# Tuning a minibinder against Altered inheritance of mitochondria protein 41

The target is Altered inheritance of mitochondria protein 41, from Saccharomycetales.

Target sequence: MFASLRRFQATPGYTQFLQTLKVDLKQAMIAKNGPEKNTIKAIMATLKNREIEGAKQTDASLKKILGKMIKQRKESEQLYRKQNRADLADIELKESAFIQKYSDSIEVEAK

Starting binder: MKKKSEKEKLEEELREFKELNKEQEKRIFSRFNKFIPDPEKKGGGGSGEPKRDIRKIMRIHRRRFRRRRRALRKLKRRIRRKRR

The predicted pose of the binder on its target:
């Protein structure tokens, strides 16, 4: 899906992460898990966007990108909650939790 | 017999990226519509504070769309410049 847009050599961890996303997306679609499906698609879209902008395809880049996605959703959650829209806030929270799980699965071994 | 060119592979990836973006925009817009249209929200009694937060959220979402459109244009330009 993303191979022909690579500007840099992708690390094995980056490539494996993309394959994991593809598998998880299929499982989420089969299970009709809408929130998980939507979150995986958001990750895929963001990664593609960053690749087009020239981001490195490394484990460190993945962690950084996912962290920004989490931060963005936590900001939206706070604003929705401030407006007494817990229903919308909970959607943002659930998405951030799914992204956190992926971020945690990326080994930060370099330190 | 010629295999798919690099340009044809990029065109396929462009279609996939467009579909992904369209799907994401639809979901964000749907969520935003649920937040904005409120026949019952006239009477917040409060004054301007909710409107400011609504504008903040709108700004965040619009930024996402603009960045994705720019990336889409960049990818289209790469495809036009590709040689076989």
């Amino acid at each position: 899906m993303f191979a022909s847009l690579r500007r840099f050599q992708a690390t094995p961890g980056y490539t494996q992460f993309l394959q994991t996303l593809k598998v998880d997306l299929k499982q989420a679609m089969i299970a009709k898990n809408g929130p998980e499906k939507n979150t995986i698609k958001a990750i895929m879209a963001t990664l593609k966007n960053r690749e087009i902008e020239g981001a490195k395809q490394t484990d460190a880049s993945l962690k950084k990108i996912l962290g920004k996605m989490i931060k963005q959703r936590k900001e939206s959650e706070q604003l929705y909650r401030k407006q007494n829209r817990a229903d919308l806030a909970d959607i943002e929270l659930k998405e951030s939790a799914f992204i956190q799980k992926y971020s945690d699965s990326i080994e930060v071994e370099a330190k | 017999m010629k295999k798919k060119s690099e340009k044809e592979k990029l065109e396929e990836e462009l279609r996939e990226f467009k579909e992904l973006n369209k799907e994401q925009e639809k979901r964000i817009f749907s969520r935003f519509n649920k937040f904005i249209p409120d026949p019952e929200k006239k009477g917040g009694g409060g004054s301007g504070e909710p409107k400011r937060d609504i504008r903040k959220i709108m700004r965040i979402h619009r930024r996402r769309f603009r960045r994705r459109r720019r990336a889409l244009r960049k990818l289209k330009r790469r495809i036009r410049r590709k040689r076989r």

Every structure and binding outcome here comes from computation rather than experiment.

## E23->W

True or false: is E23->W predicted to favor binding over our baseline, the starting design? False; it is predicted to disfavor binding and is dropped. On binder helix 1, glutamate forms a salt bridge with the target's K41. Tryptophan lies against that lysine but cannot pair with its charge, which probably explains the loss.

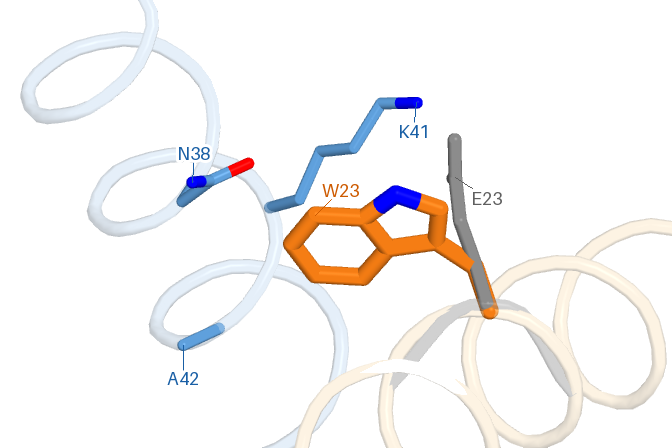
E23->W beside target N38, K41 and A42, with the old side chain gray, the new one orange and target residues blue. Each close-up shows one of several predicted models, with close polar atoms joined by dashes; only those that persist from model to model count as bonds in the text.

## F35->L

Is the F35->L variant a stronger predicted binder than the baseline? Yes, stronger, and it becomes the baseline. This helix 1 phenylalanine touches target Y80, Q83, R85 and L88; leucine keeps only Y80 and Q83. Meanwhile, binder R27 gains a salt bridge to target E95, and binder I54 replaces D53 in packing against target Q83. The smaller side chain may let its neighbors settle better.

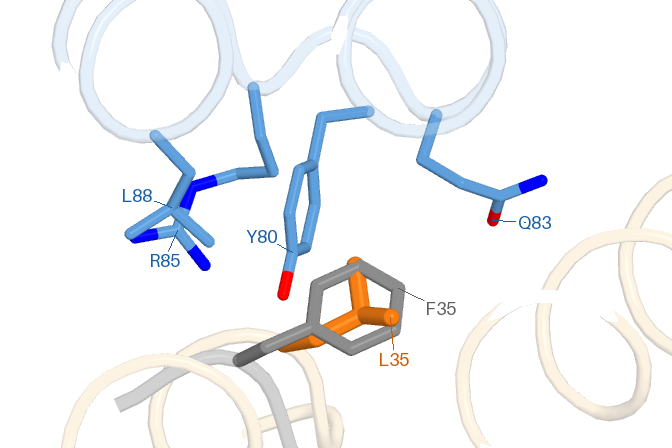
F35->L with target Y80, Q83, R85 and L88.

## F17->I

Is F17->I tolerated without loss of predicted affinity? Yes, it even improves, so the mutation is kept. On helix 1, isoleucine retains the ring's contacts with target K48 and I52 but releases N49. The binder shifts: its N21 hydrogen-bonds to that asparagine and its F32 meets target Y80, although some helix 2 contacts disappear. A compact, branched hydrophobe seems to fit better than a ring.

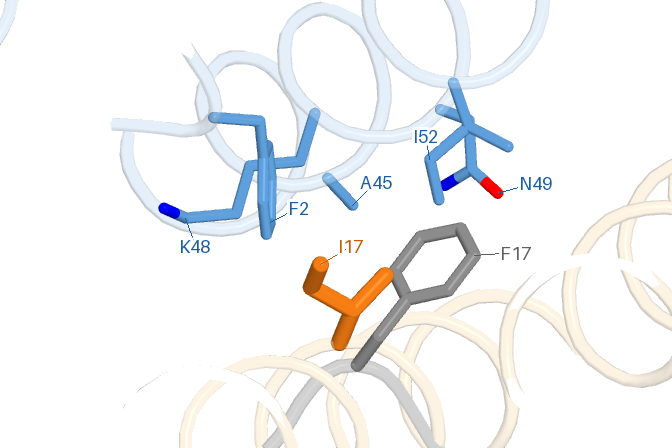
F17->I with target K48, N49 and I52.

## K34->S

Is the K34->S variant a stronger binder? No, it is predicted to be weaker, so lysine stays. This helix 1 lysine only grazes target R85, whereas the serine variant makes a backbone hydrogen bond there. Elsewhere, binder E13 approaches the like-charged target E51, and binder I54 leaves target L79. Those costs may outweigh the gains, though the contacts give no clear explanation.

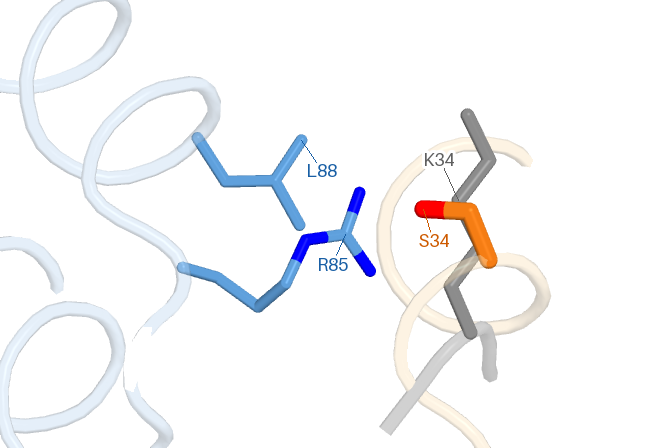
K34->S with target R85 and L88.

## F32->Y

True or false: would F32->Y favor binding relative to the baseline? False; predicted binding is about the same, and the baseline stands. On helix 1, phenylalanine rests against target Y80, while tyrosine, with its added hydroxyl, hydrogen-bonds to target S76 instead. The exchange may be even, or neither contact may matter much.

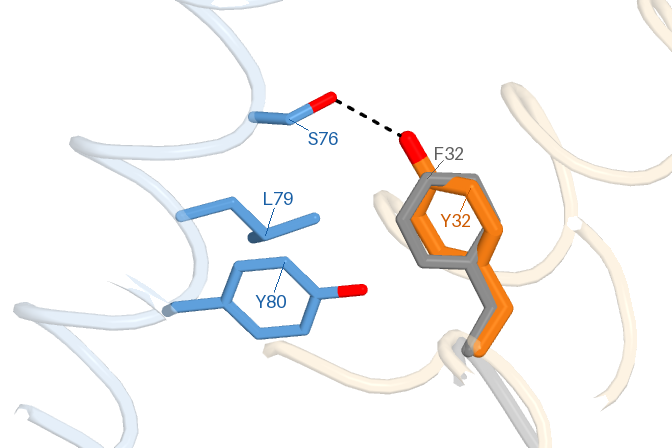
F32->Y with target S76, L79 and Y80.

## K51->R

Is the K51->R variant a stronger binder than the baseline? No, it is computed to be equivalent and is set aside. Both positive side chains on helix 2 merely brush target Q83, so arginine's extra hydrogen-bonding capacity apparently goes unused.

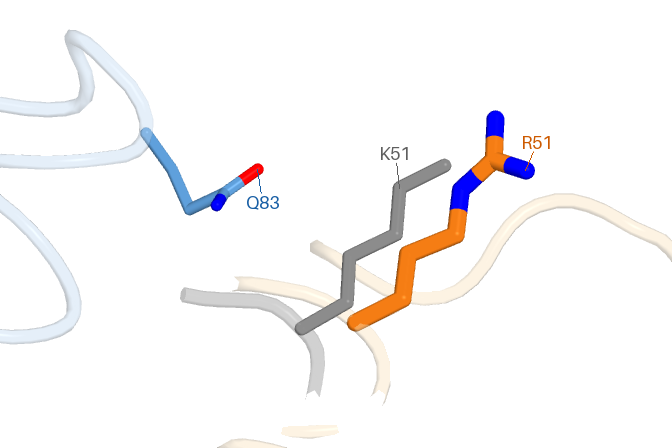
K51->R with target Q83.

## F32->E

Is F32->E tolerated without loss of affinity? Yes, with predicted affinity about unchanged, though it is not adopted. Glutamate largely gives up the ring's packing against target Y80, while binder E13 gains a salt bridge to target K48. With such different side chains scoring alike, position 32 seems to contribute little.

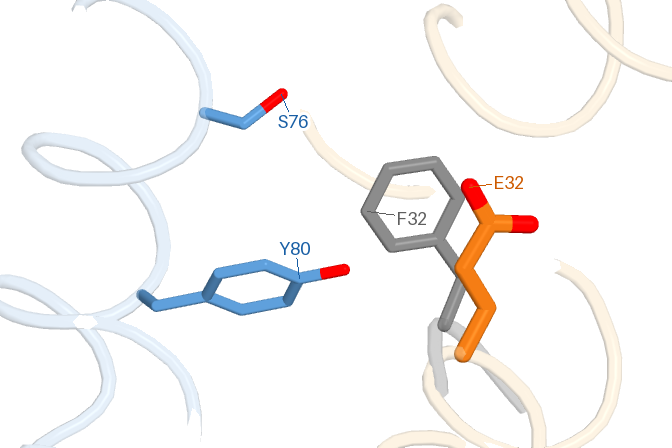
F32->E with target S76 and Y80.

## N21->T

Is the N21->T variant a stronger binder? No, it is predicted to be far weaker and is discarded. Asparagine on helix 1 hydrogen-bonds to target N49, which the shorter threonine hardly reaches. The binder moves, and its R31 and F32 lose their packing against target Y80. The amide's bond may help position the whole helix.

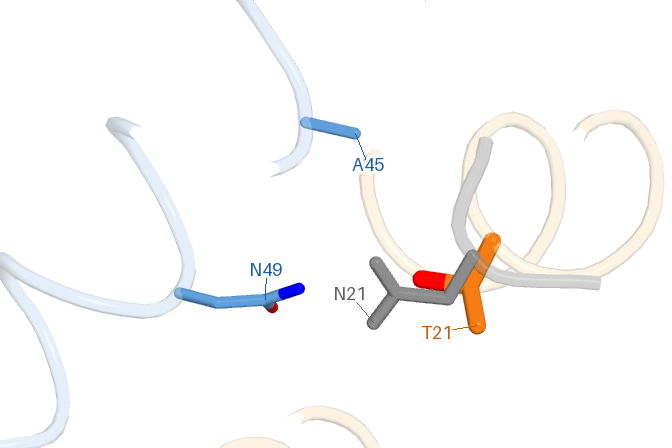
N21->T with target A45 and N49.

## I17->A

True or false: would I17->A favor binding relative to the baseline? False; it is predicted to disfavor binding greatly, so isoleucine remains. Alanine's methyl group scarcely reaches target K48 and I52, where isoleucine sits snugly. The binder also repositions, losing packing against target K41 and Y80. This site appears to need substantial nonpolar bulk.

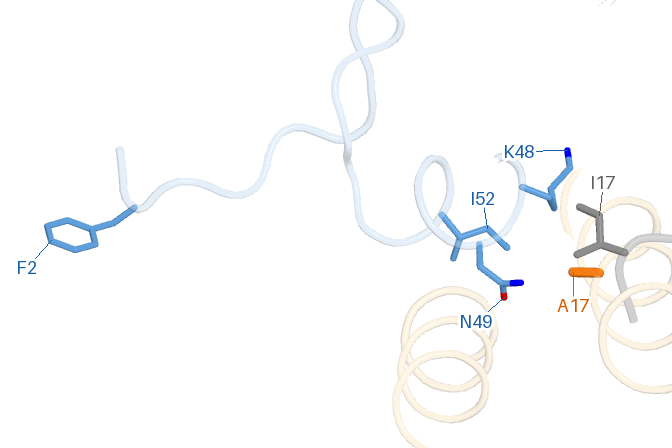
I17->A with target K48, N49 and I52.

## R64->Q

Is the R64->Q variant a stronger binder than the baseline? No, the predictions are equivalent, and arginine stays. From helix 2, arginine hydrogen-bonds to target Q72, while glutamine finds no lasting partner. That bond seems dispensable, perhaps because water can satisfy the same groups.

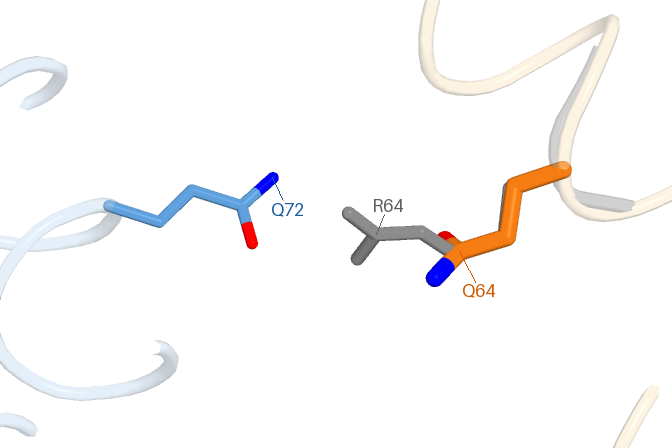
R64->Q with target Q72.

## R27->E

Is R27->E tolerated without loss of affinity? No, predicted affinity falls, and the mutation is dropped. Either residue on helix 1 lies against target N38, but reversing the charge removes the salt bridge to target E95, and the binder shifts. This acidic part of the target likely prefers a positive partner.

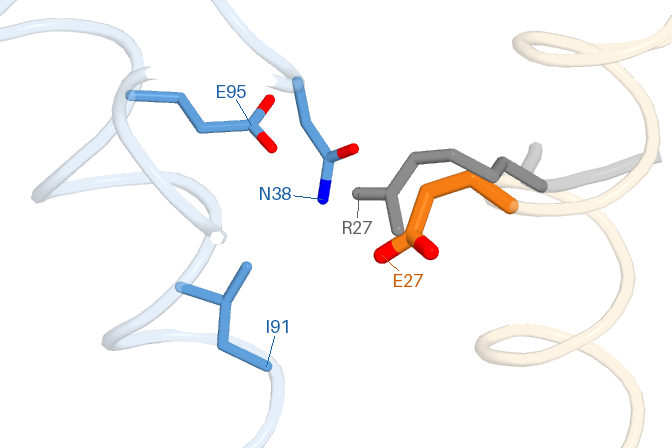
R27->E with target N38, I91 and E95.

## R31->K

Is the R31->K variant a stronger binder? No, it is expected to bind about as well, leaving the baseline unchanged. This helix 1 arginine leans on target Y80 and I91 and forms salt bridges with E92 and E95. Lysine keeps only the E92 bridge, suggesting that a positive charge supplies much of what is needed.

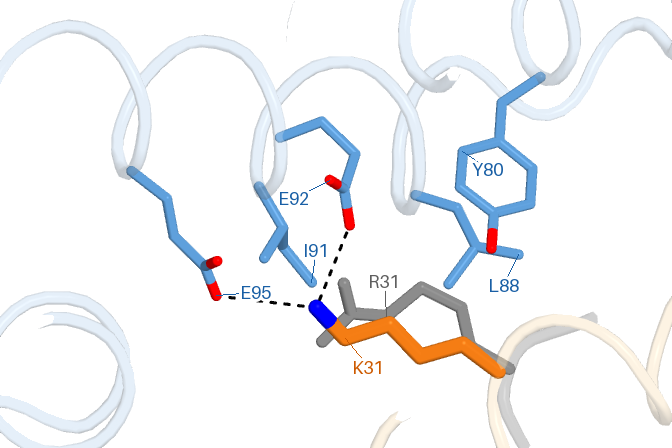
R31->K with target Y80, I91, E92 and E95.

## I57->L + R68->A

True or false: would I57->L + R68->A favor binding relative to the baseline? True, by prediction, and both helix 2 mutations carry forward. Isoleucine touches target L79, whereas leucine, branching farther from the backbone, also reaches S76 and Y80. Alanine mostly surrenders arginine's contact with target N49, and as the binder shifts, its I17 picks up target A45 and N49. Better packing at either site could be responsible; neither mutation is tested alone.

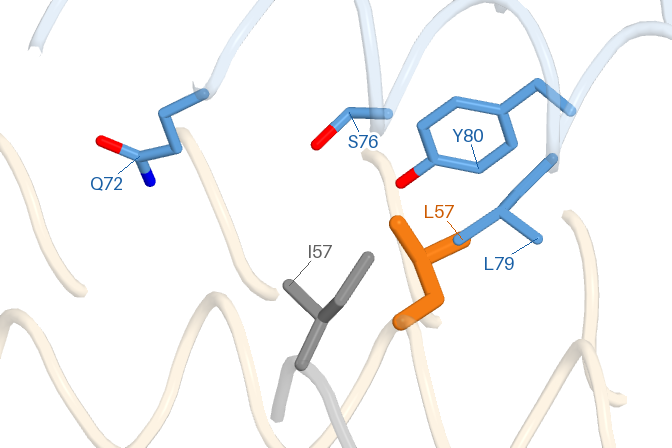
I57->L with target Q72, S76, L79 and Y80.

## P50->A + K74->I

Is the P50->A + K74->I variant a stronger binder than the baseline? No, it is modelled as equivalent, and neither mutation is kept. On helix 2, position 50 only skims target Q83 either way. Isoleucine at 74 meets target I52 and E53 just as lysine does, so lysine's hydrocarbon stem may already provide the useful surface.

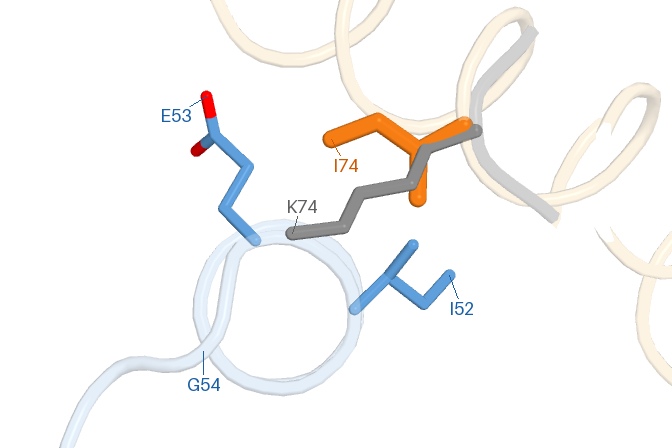
K74->I with target I52, E53 and G54.

## R31->I + F32->R

Is R31->I + F32->R tolerated without loss of affinity? No, predicted affinity drops sharply, and the pair is rejected. Isoleucine keeps contact with target Y80 but loses I91 and the salt bridges to E92 and E95. Binder position 32 goes from grazing Y80 to having no stable contact, so its new charge offers no replacement. Since lysine is tolerated at 31, losing that charge is a plausible cause, though the mutations are not tested separately.

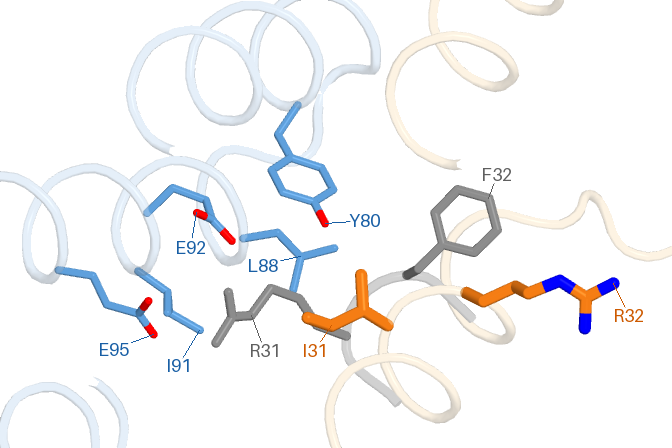
R31->I + F32->R with target Y80, I91, E92 and E95.

## K9->I

Is the K9->I variant a stronger binder? No, it is predicted to bind about as well, so the baseline holds. Neither side chain at this helix 1 position consistently touches the target, which presumably leaves the added hydrophobic surface with nothing to bury against.

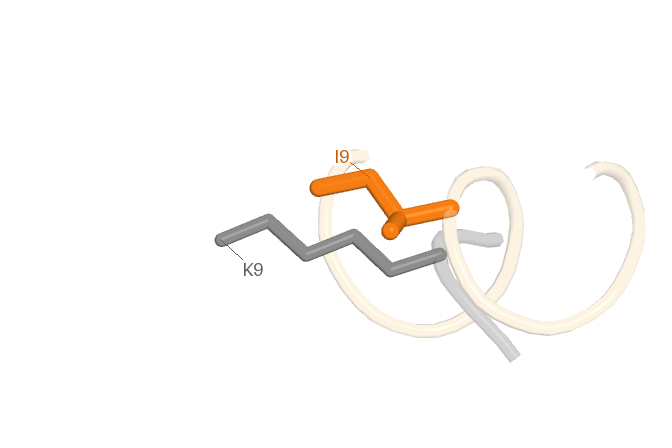
K9->I, with no target residue near enough to draw.

## I17->Y

True or false: would I17->Y favor binding relative to the baseline? False; predicted binding weakens, and isoleucine is retained. Tyrosine keeps contact with target K48, N49 and I52 but loses A45. It hydrogen-bonds to N49, while binder N21 loses its own bond there and binder R78 loses its bond to the target's I52 backbone. The large ring seems to displace more than it adds.

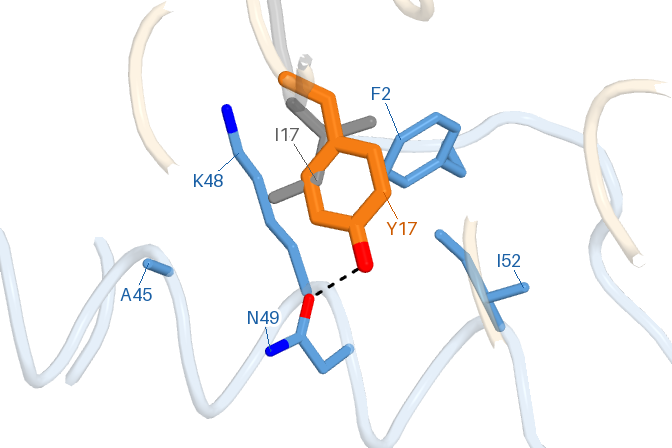
I17->Y with target A45, K48, N49 and I52.

## F17->I + F35->L + I57->L + R68->A

The best design carries these four mutations and is predicted to bind far better than the start, with a confidently modelled interface.

Final binder: MKKKSEKEKLEEELREIKELNKEQEKRIFSRFNKLIPDPEKKGGGGSGEPKRDIRKLMRIHRRRFRRARRALRKLKRRIRRKRR

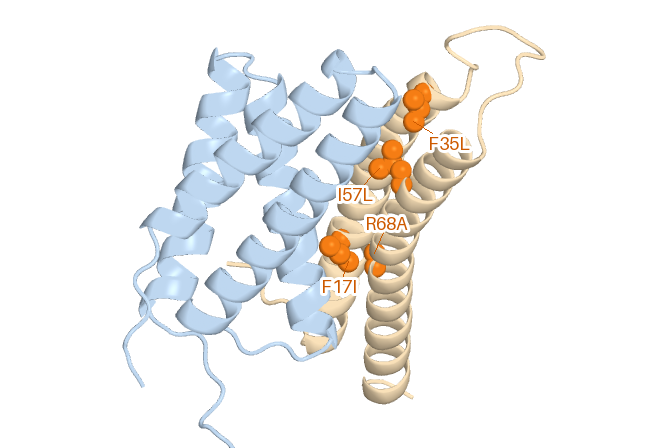
The final complex, with the target pale blue, the binder pale orange and side chains that differ from the start as orange spheres.

## What this target wants

The predictions favor medium-sized aliphatic side chains at two target patches. Against A45, K48, N49 and I52, binder position 17 does best with isoleucine: alanine appears too small and aromatic rings too bulky. Around target L79, Y80 and Q83, they favor leucine at binder position 35, along with leucine at 57 when paired with alanine at 68.

They also favor specific polar partners along binder helix 1: asparagine at 21 for target N49, glutamate at 23 for target K41, arginine at 27 for target E95, and arginine or lysine at 31 for target E92. Lysine at binder position 34 is preferred to serine, for less obvious reasons.

The substitutions tried at binder positions 9, 50, 51, 64 and 74, and the single mutations at 32, make little predicted difference. What the predictions discourage is hollowing out position 17, removing or reversing the charges at 23, 27 and 31, and disturbing the hydrogen bond from binder N21, even when another bond appears in its place.